Target, the cell division ATP-binding protein FtsE from Raoultella: MTNAPTAVPHIELTHIGKAYPNGVRALQDINLTIHQGEIFGIIGRSGAGKSTLLRLFNRLESADSGEIIIHGEPTRRYAPAQLRDLRRRVAMIFQHFNLMSTKTVAQNVELPLKMAGVPRDERRRRVDEMLELVGLSALRDSWPSQLSGGQKQRTGIARALVTQPEILLCDEATSALDPENTYAVLALLREINQRLGLTIILITHEMDVIRTLCDRVAVLEQGKIIEQGEVWQIFGNPQHEVTRSMTGTLHHARPGEPEALAAGRQVVTLHFDGSSGREPNLQQIAGLLGAQASLLSSSCEHIQGRTIGQIRVRLAQPLDLAALRQHGWVADRFTLGTEVIA

Starting design, a 93-residue minibinder: MEYKDGDFKVIDDGNSITLEKEIKEDDNVSEFFWANEDINILVTIYVFDGQVKVFVNDEEVEPGAKKEVPSKDYIATWKLEGNKVIIRIEKKS

Folding the sequences together gives this model.
């Protein structure tokens, strides 16, 4: 089968639990599979256990219960040498850049190769290749103090990748960057994933990062995975209240707003959850709702080839329910206020 | 010789190095690489939920314990004084 993604497990967590001495249960019965070559997001509110979960993947933290399996091998009984090998195969990048200020860009990227005992000539070649990948060749002899935040992060990414790991863990890697540099780093991560087949696991609280970069996502709340799946599914049809709040798919009328905007007319909301796979057709929608209908608001995004969001329309004439029954396929769901009508 | 590298205060006298770092509210990982042609030692500090873990050449060093650095002729120790992590790596006699 060559026309669908291969779902080969890379990391598997079964019944994972973790509690700290202060009584905090950081993780409770976590079950999760991350596939080889995918970009997997972990999102949740502050204190939900996201960083604890990330640190289990390379055994920086040990689980109290359950199993962490990498490439089909349980990691519970790894000896120190096996843990060092795991950490070489699983690289991490963090919100703060962690560059050594007394070393140049090239020297910072070189560090993991020196630790691995790579000969000097090979180190130079690999560093130069990695700097080209991240777009920093011209800055190889620059010092970290001479770099923008985005350039520092690219240096850190190059350093993390120079040993050719199998998995990249990102813990809030763009949170300290302005929007322009954030976009650039996300684009780089996608290119790396595509070119190297690298499995990327990232933690963020920023929904834009998940929407832009990830294939699948898990929502963590109070140490539990409350929802997980394809990004378009989670954003288009969130099932839990916490997920709905975080994705912004719930449209709540402000007090008095529907009456003020309605001006004595019906206000209909068209919802797009991506399930049909069809793009909204504005002419067909206008044909259904009437040419004199007014657009009050729209909030739609294109996620993994699917349109997700909603459009609010004030009608010039009462809604024709027979027409809605016949042509309601132009959206995935229709509501009048909170009442589903198609 | 005393200098700073990022948030580290470094005291390097050739046969030993002392690293001092104050733990900040948003810290999660810090790395220091003590390397030249004769020395190749990586120190990694992880901070999580008020706990500190220190690794030297990828092996964990328990606080207050002496740990031989793998493949090197050095001993590493560390301690936490208030919010300051102090790491000392010195050549075996």
């Amino acid at each position: 089968m060559t026309n669908a993604p291969t779902a080969v497990p890379h990391i598997e967590l079964t019944h994972i639990g973790k509690a700290y001495p202060n009584g905090v249960r950081a993780l409770q019965d976590i079950n999760l599979t991350i596939h080889q070559g995918e970009i997997f997001g972990i999102i949740g509110r502050s204190g939900a256990g996201k960083s604890t979960l990330l640190r289990l993947f390379n055994r920086l933290e040990s689980a109290d219960s359950g199993e962490i399996i990498i490439h089909g091998e349980p990691t519970r009984r790894y000896a120190p040498a096996q843990l060092r090998d795991l950490r070489r195969r699983v690289a991490m990048i963090f919100q703060h850049f962690n560059l050594m200020s007394t070393k140049t860009v090239a020297q910072n990227v070189e560090l993991p190769l020196k630790m691995a005992g790579v000969p000097r000539d090979e180190r130079r070649r690999r560093v130069d290749e990695m700097l080209e990948l991240v777009g920093l060749s011209a800055l190889r002899d620059s010092w970290p103090s001479q770099l923008s935040g985005g350039q520092k992060q690219r240096t850190g990414i190059a350093r993390a990748l120079v040993t050719q790991p199998e998995i990249l863990l990102c813990d809030e890697a763009t949170s300290a960057l302005d929007p322009e540099n954030t976009y650039a780093v996300l684009a780089l991560l996608r290119e790396i994933n595509q070119r190297l087949g690298l499995t990327i696991i990232l933690i963020t609280h920023e929904m834009d990062v998940i929407r832009t970069l990830c294939d699948r996502v898990a929502v963590l709340e109070q140490g539990k995975i409350i929802e997980q799946g394809e990004v378009w599914q989670i954003f288009g049809n969130p099932q839990h209240e916490v997920t709905r709040s975080m994705t912004g798919t719930l449209h709540h009328a402000r007090p008095g707003e529907p009456e003020a905007l309605a001006a004595g007319r019906q206000v209909v909301t068209l919802h797009f959850d991506g399930s049909s796979g069809r793009e909204p057709n504005l002419q067909q929608i206008a044909g259904l709702l009437g040419a004199q209908a007014s657009l009050l608001s729209s909030s739609c995004e294109h996620i993994q080839g699917r349109t997700i969001g909603q459009i609010r329309v004030r009608l010039a004439q009462p809604l024709d329910l027979a027409a809605l029954r016949q042509h309601g396929w132009v959206a995935d769901r229709f509501t009048l206020g909170t009442e589903v009508i198609a | 010789m005393e200098y700073k590298d990022g948030d580290f205060k470094v005291i390097d006298d050739g046969n030993s190095i002392t690293l001092e770092k104050e733990i900040k509210e948003d810290d999660n990982v810090s790395e220091f690489f003590w390397a030249n042609e004769d020395i190749n030692i990586l120190v990694t500090i992880y901070v999580f939920d008020g706990q500190v873990k220190v690794f030297v050449n990828d092996e964990e060093v328990e606080p207050g314990a002496k740990k031989e650095v793998p493949s090197k002729d050095y001993i590493a120790t560390w301690k936490l004084e208030g919010n300051k992590v102090i790491i000392r790596i010195e050549k075996k006699s």

The site on FtsE combined a nonpolar stretch (F94, M100, L111 and M115) with a more charged region around R55, L60 and E61. The binder met it mainly with its fourth and fifth β-strands. Every structure and every effect on binding described here was computed, and none was measured. Each step made one mutation in the current lead, which at first was the starting design.

## Step 1: F48Q

The first mutation, F48Q, replaced a fifth-strand phenylalanine that lay against target R55 and E61. The modelled interaction became much weaker, and the mutation was discarded.

The variant could not be placed reliably on the target. An aromatic ring offers a broad, flat face to long side chains such as arginine's, and a flexible, polar glutamine probably could not supply the same support.

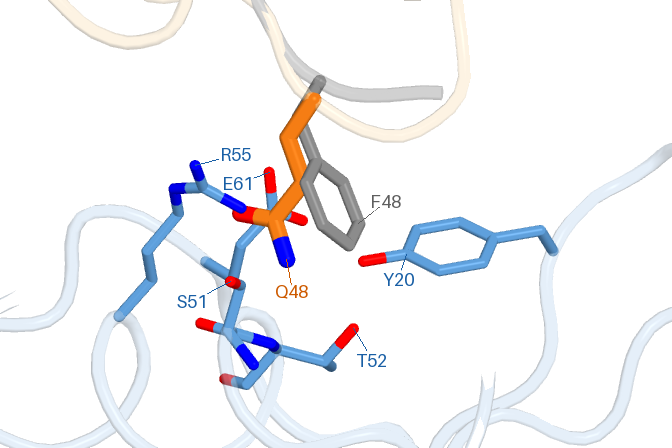
F48Q laid onto the earlier pose near target Y20, S51, T52, R55 and E61, with the old side chain gray, the new one orange and target residues blue. In every panel, a dashed line is a polar contact in that particular model; the text counts only contacts that most of the models share.

## Step 2: K4R

Binder K4, in the first strand, only grazed target S101 and T102. K4R was predicted to be harmless but brought no gain, so lysine stayed.

The arginine found no consistent partner, and binder N40 lost its contact with target M115. Exchanging one long, positive side chain for another at the edge of the interface apparently mattered little.

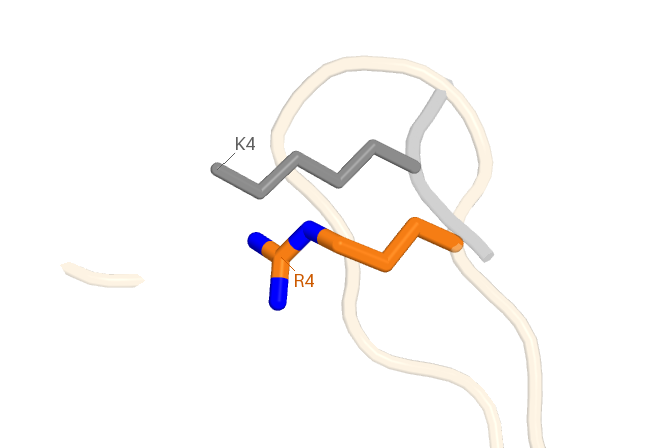
K4R, with no target residue close enough to be drawn.

## Step 3: D49L

D49L put a hydrophobic side chain in a binder loop, where the aspartate had made marginal contact with target Y20. It was expected to reduce affinity and was not kept.

No dependable binding arrangement emerged, and so faint an original contact does not explain the loss. Aspartate often stabilizes tight turns, so one possibility is that leucine disturbed the loop next to binder F48.

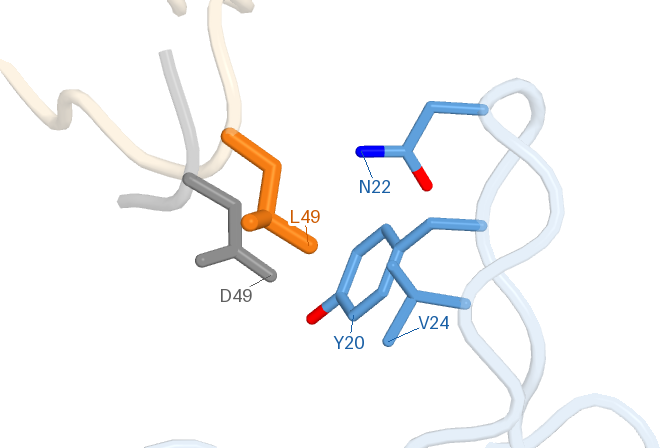
D49L beside target Y20, N22 and V24.

## Step 4: F32Y

In the fourth strand, binder F32 rested against target M100, and F32Y added a hydroxyl to its ring. The modelled interaction grew stronger, making this variant the current lead.

The tyrosine kept the M100 contact, while neighbouring binder F33 gained one with target R159. No hydrogen bond from the hydroxyl to the target appeared, so the benefit may have come indirectly, from a small adjustment in how the strand sat.

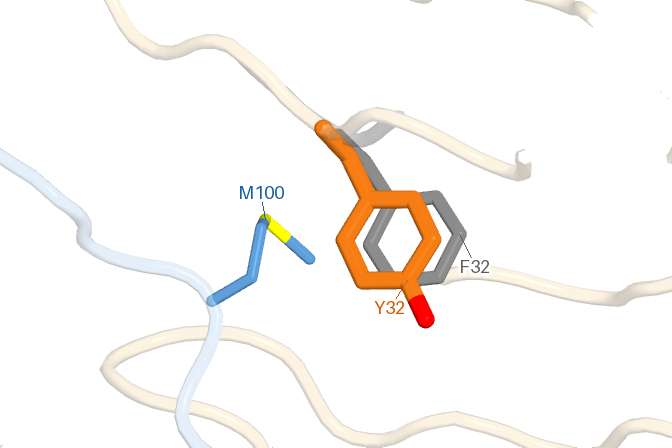
F32Y next to target M100.

## Step 5: E31Q

Binder E31, on the same strand, formed a salt bridge with target R159. E31Q, which preserves side-chain size but removes the charge, was expected to reduce affinity sharply. The current lead retained its glutamate.

The model no longer settled on a convincing complex. Because the two side chains are so alike in shape, the likeliest reading is that this particular binding arrangement depended on the charge pair.

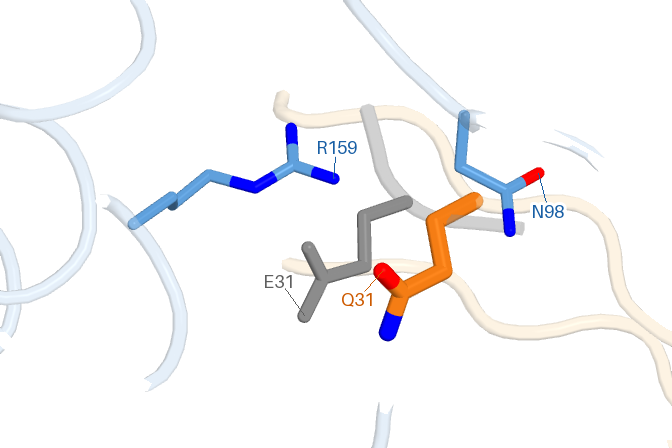
E31Q with target N98 and R159.

## Step 6: D5E

D5E lengthened an acidic side chain in the first strand. The aspartate had touched target M100 and S101 and hydrogen-bonded to S101, including its backbone. Predicted affinity was essentially unchanged, and the mutation was set aside.

Glutamate reproduced all these contacts, suggesting room for either length. Binder N40 also lost a hydrogen bond to the backbone of target K114, at no evident cost.

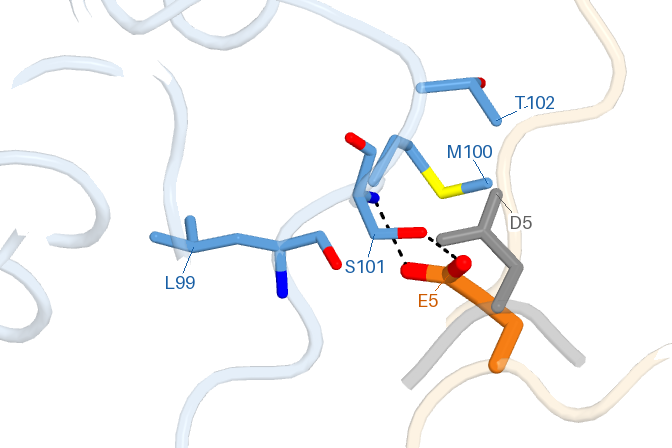
D5E alongside target L99, M100, S101 and T102.

## Step 7: N28S

Binder N28, in the loop before the fourth strand, contacted target F94 and hydrogen-bonded to target D171. With N28S the modelled interaction was about as strong as before, so the current lead stood.

The serine lay against target H96 instead. Binder E25 also reached H96, and binder D27 touched target Q95 and hydrogen-bonded to its backbone. Meanwhile, binder F33 lost target R159 and binder N40 lost its bond to target K114. The gains and losses seem to have cancelled.

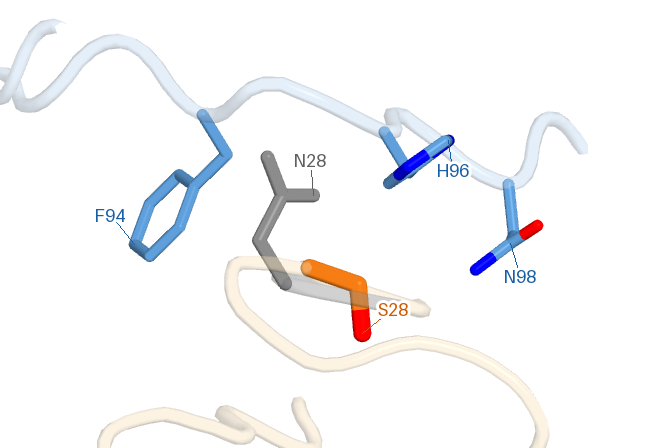
N28S near target F94, H96 and N98, with the old binder laid onto the new pose.

## Step 8: D7S

The binder loop residue D7 made only a glancing contact with target N98. D7S was predicted to be harmful and was dropped.

The serine had no persistent contact with the target, but that small difference hardly accounts for the result. The aspartate may have contributed through its charge or by shaping its own loop.

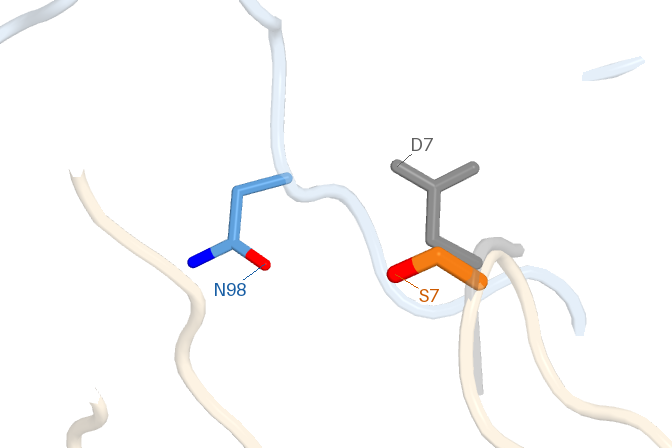
D7S near target N98.

## Step 9: N40S

N40S shortened a fifth-strand residue that hydrogen-bonded to the backbone of target K114 and leaned on target M115. The modelled interaction weakened greatly, and asparagine remained in the current lead.

The variant's position on the target became uncertain. Losing the hydrogen bond was probably not the whole cause, since it had vanished without penalty in steps 6 and 7. Serine may have been too small and polar to cover the surface around M115.

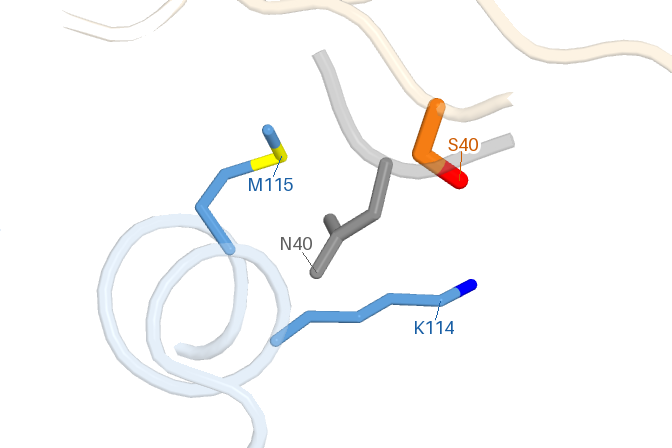
N40S beside target K114 and M115.

## Step 10: V29S

At the start of the fourth strand, binder V29 made a nonpolar contact with target F94. V29S exchanged it for a smaller, polar residue. The mutation was expected to enhance affinity greatly and joined F32Y in the current lead.

The binder took up a different position. S29 hydrogen-bonded to target D171 and made backbone-to-backbone hydrogen bonds with target Q95 and H96. Binder S30 now touched H96, while binder E31 lay against target F94 and also paired with the H96 backbone. In exchange, E31 gave up its salt bridge with target R159, and binder D5 lost its contacts with target M100 and the S101 backbone.

A small hydroxyl-bearing side chain probably both satisfied D171 and let the two backbones approach, so that they paired as neighbouring strands do in a β-sheet.

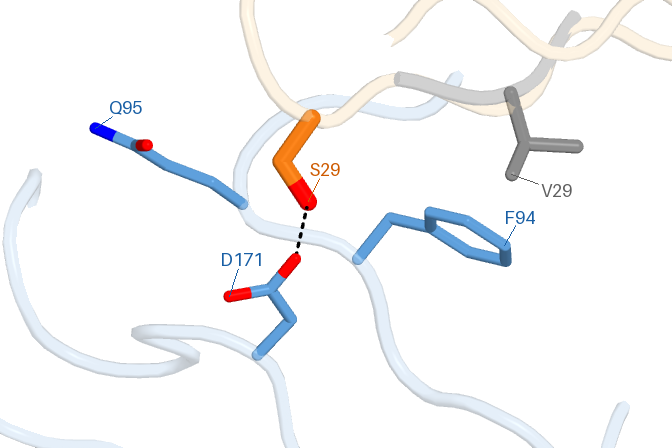
V29S with target F94, Q95 and D171, the old binder laid onto the new pose.

## Step 11: L42I

Binder L42, in the fifth strand, sat against target M115. L42I, which moves the side-chain branch nearer the backbone, was predicted to be neutral and was not adopted.

Isoleucine still touched M115, suggesting that either hydrophobic shape would serve. Binder D5 regained contacts along target M100 to T102, whereas binder E31 lost a backbone bond with target N98 and binder A35 lost touch with M100.

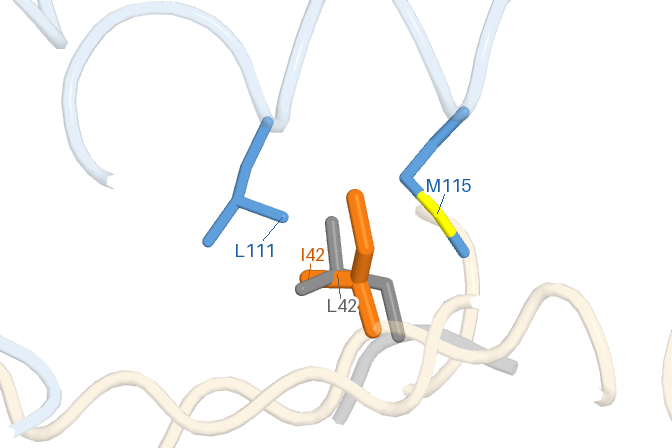
L42I near target L111 and M115.

## Step 12: E31P

In the current lead, binder E31 lay against target F94 and formed backbone hydrogen bonds with target H96 and N98. E31P made the modelled interaction weaker and was rejected.

Proline kept the F94 contact but neither backbone bond, and binder S29 also lost its pairing with target Q95 and H96. Proline has no amide hydrogen to donate and restricts backbone geometry, which likely disrupted the pairing beyond its own position.

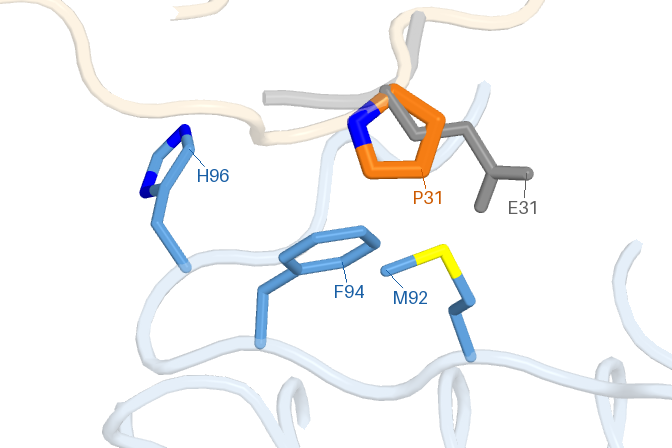
E31P with target M92, F94 and H96.

## Step 13: E31Q

E31Q was tried again, now with binder E31 touching target F94 and bonded to the backbones of target H96 and N98. This time predicted affinity hardly moved, and glutamate was retained.

Glutamine preserved the F94 contact and the H96 bond, though not the N98 bond, and binder D5 gained a hydrogen bond to target T102. Unlike in step 5, there was no salt bridge to lose. The position now seemed to act mainly through its backbone, showing how a mutation's effect can depend on the rest of the design.

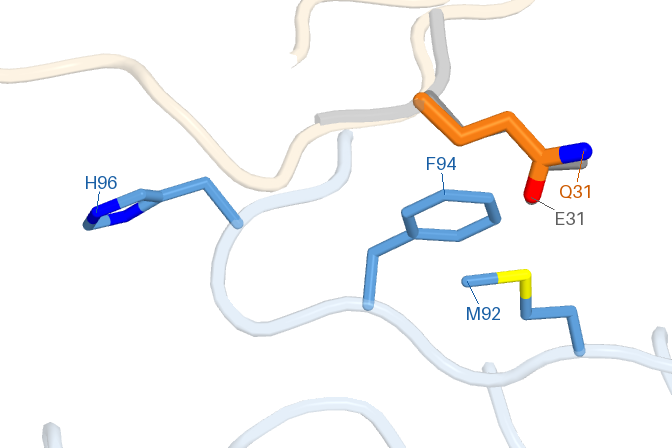
E31Q with target M92, F94 and H96.

## Step 14: N40V

By this stage, binder N40 only brushed target M115. N40V was predicted to be helpful, and it was carried forward with V29S/F32Y.

The binder moved again, and the valine nestled against target L111 and M115. Binder F33 also reached L111, binder S29 met target F94, and binder D7 met target H96. Binder A35 lost its L111 contact, and the backbone bonds from binder G6 to target S101 and between S29 and target Q95 were lost. Together with step 9, this suggests that the patch favored nonpolar bulk, which valine supplies and serine lacks.

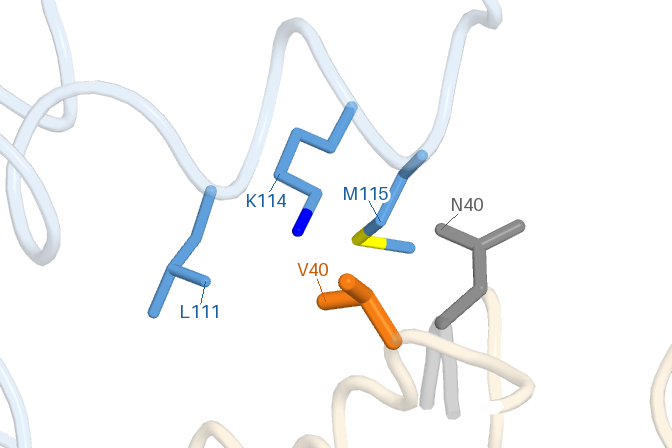
N40V near target L111, K114 and M115, with the old binder laid onto the new pose.

## Step 15: D27E

Binder D27, a loop residue, hydrogen-bonded to target H96. D27E left the modelled interaction about the same and was not taken up.

The longer glutamate held no lasting contact with the target, which suggests that the original hydrogen bond contributed little.

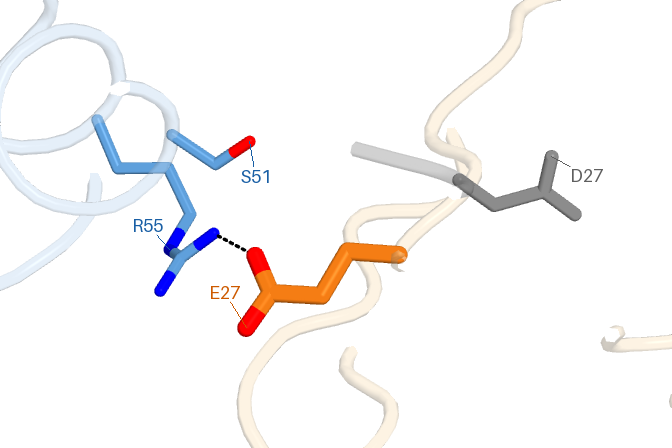
D27E with target S51 and R55, the old binder laid onto the new pose.

## The final design

The best design came from step 14 and carried V29S/F32Y/N40V. Its interface was modelled with confidence, and its predicted binding was much stronger than that of the starting design.

Final sequence: MEYKDGDFKVIDDGNSITLEKEIKEDDNSSEYFWANEDIVILVTIYVFDGQVKVFVNDEEVEPGAKKEVPSKDYIATWKLEGNKVIIRIEKKS

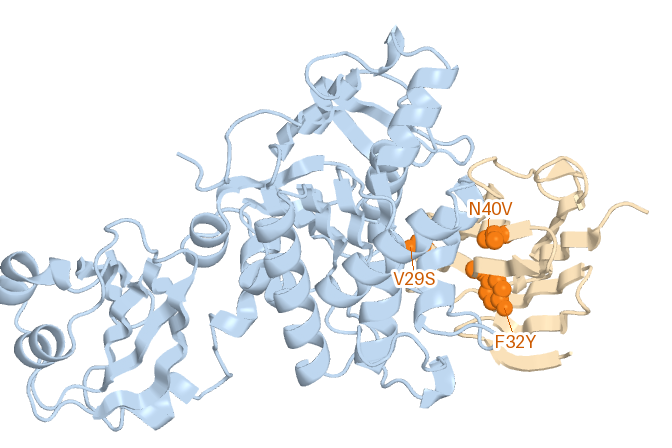
The whole final complex, with the target pale blue, the binder pale orange and the side chains that differ from the start shown as orange spheres.

The predictions favored a binder whose fourth strand paired with the target backbone around Q95 and H96, with a small hydrogen-bonding serine at binder position 29 facing target D171. Binder position 31 needed an ordinary backbone amide. Glutamate was the safer side chain there, because its charge appeared essential in the earlier pose and its salt bridge with target R159 returned in the final model. Tyrosine was preferred to phenylalanine at binder position 32.

Around this strand, the models favored hydrophobic cover for target L111 and M115, provided by valine at binder position 40, leucine or isoleucine at 42, and F33. They also favored keeping the aromatic binder F48 against target Y20 and R55. Nearby, binder Y46 touched target L54, R55, L60, M92 and F94, although neither it nor F33 was mutated.

Conservative exchanges at binder positions 4, 5, 27 and 28 made little predicted difference. The changes to avoid, by these predictions, were proline at 31, serine at 40, glutamine at 48, and the loop mutations D7S and D49L, which were costly even though those aspartates had scarcely met the target when tested.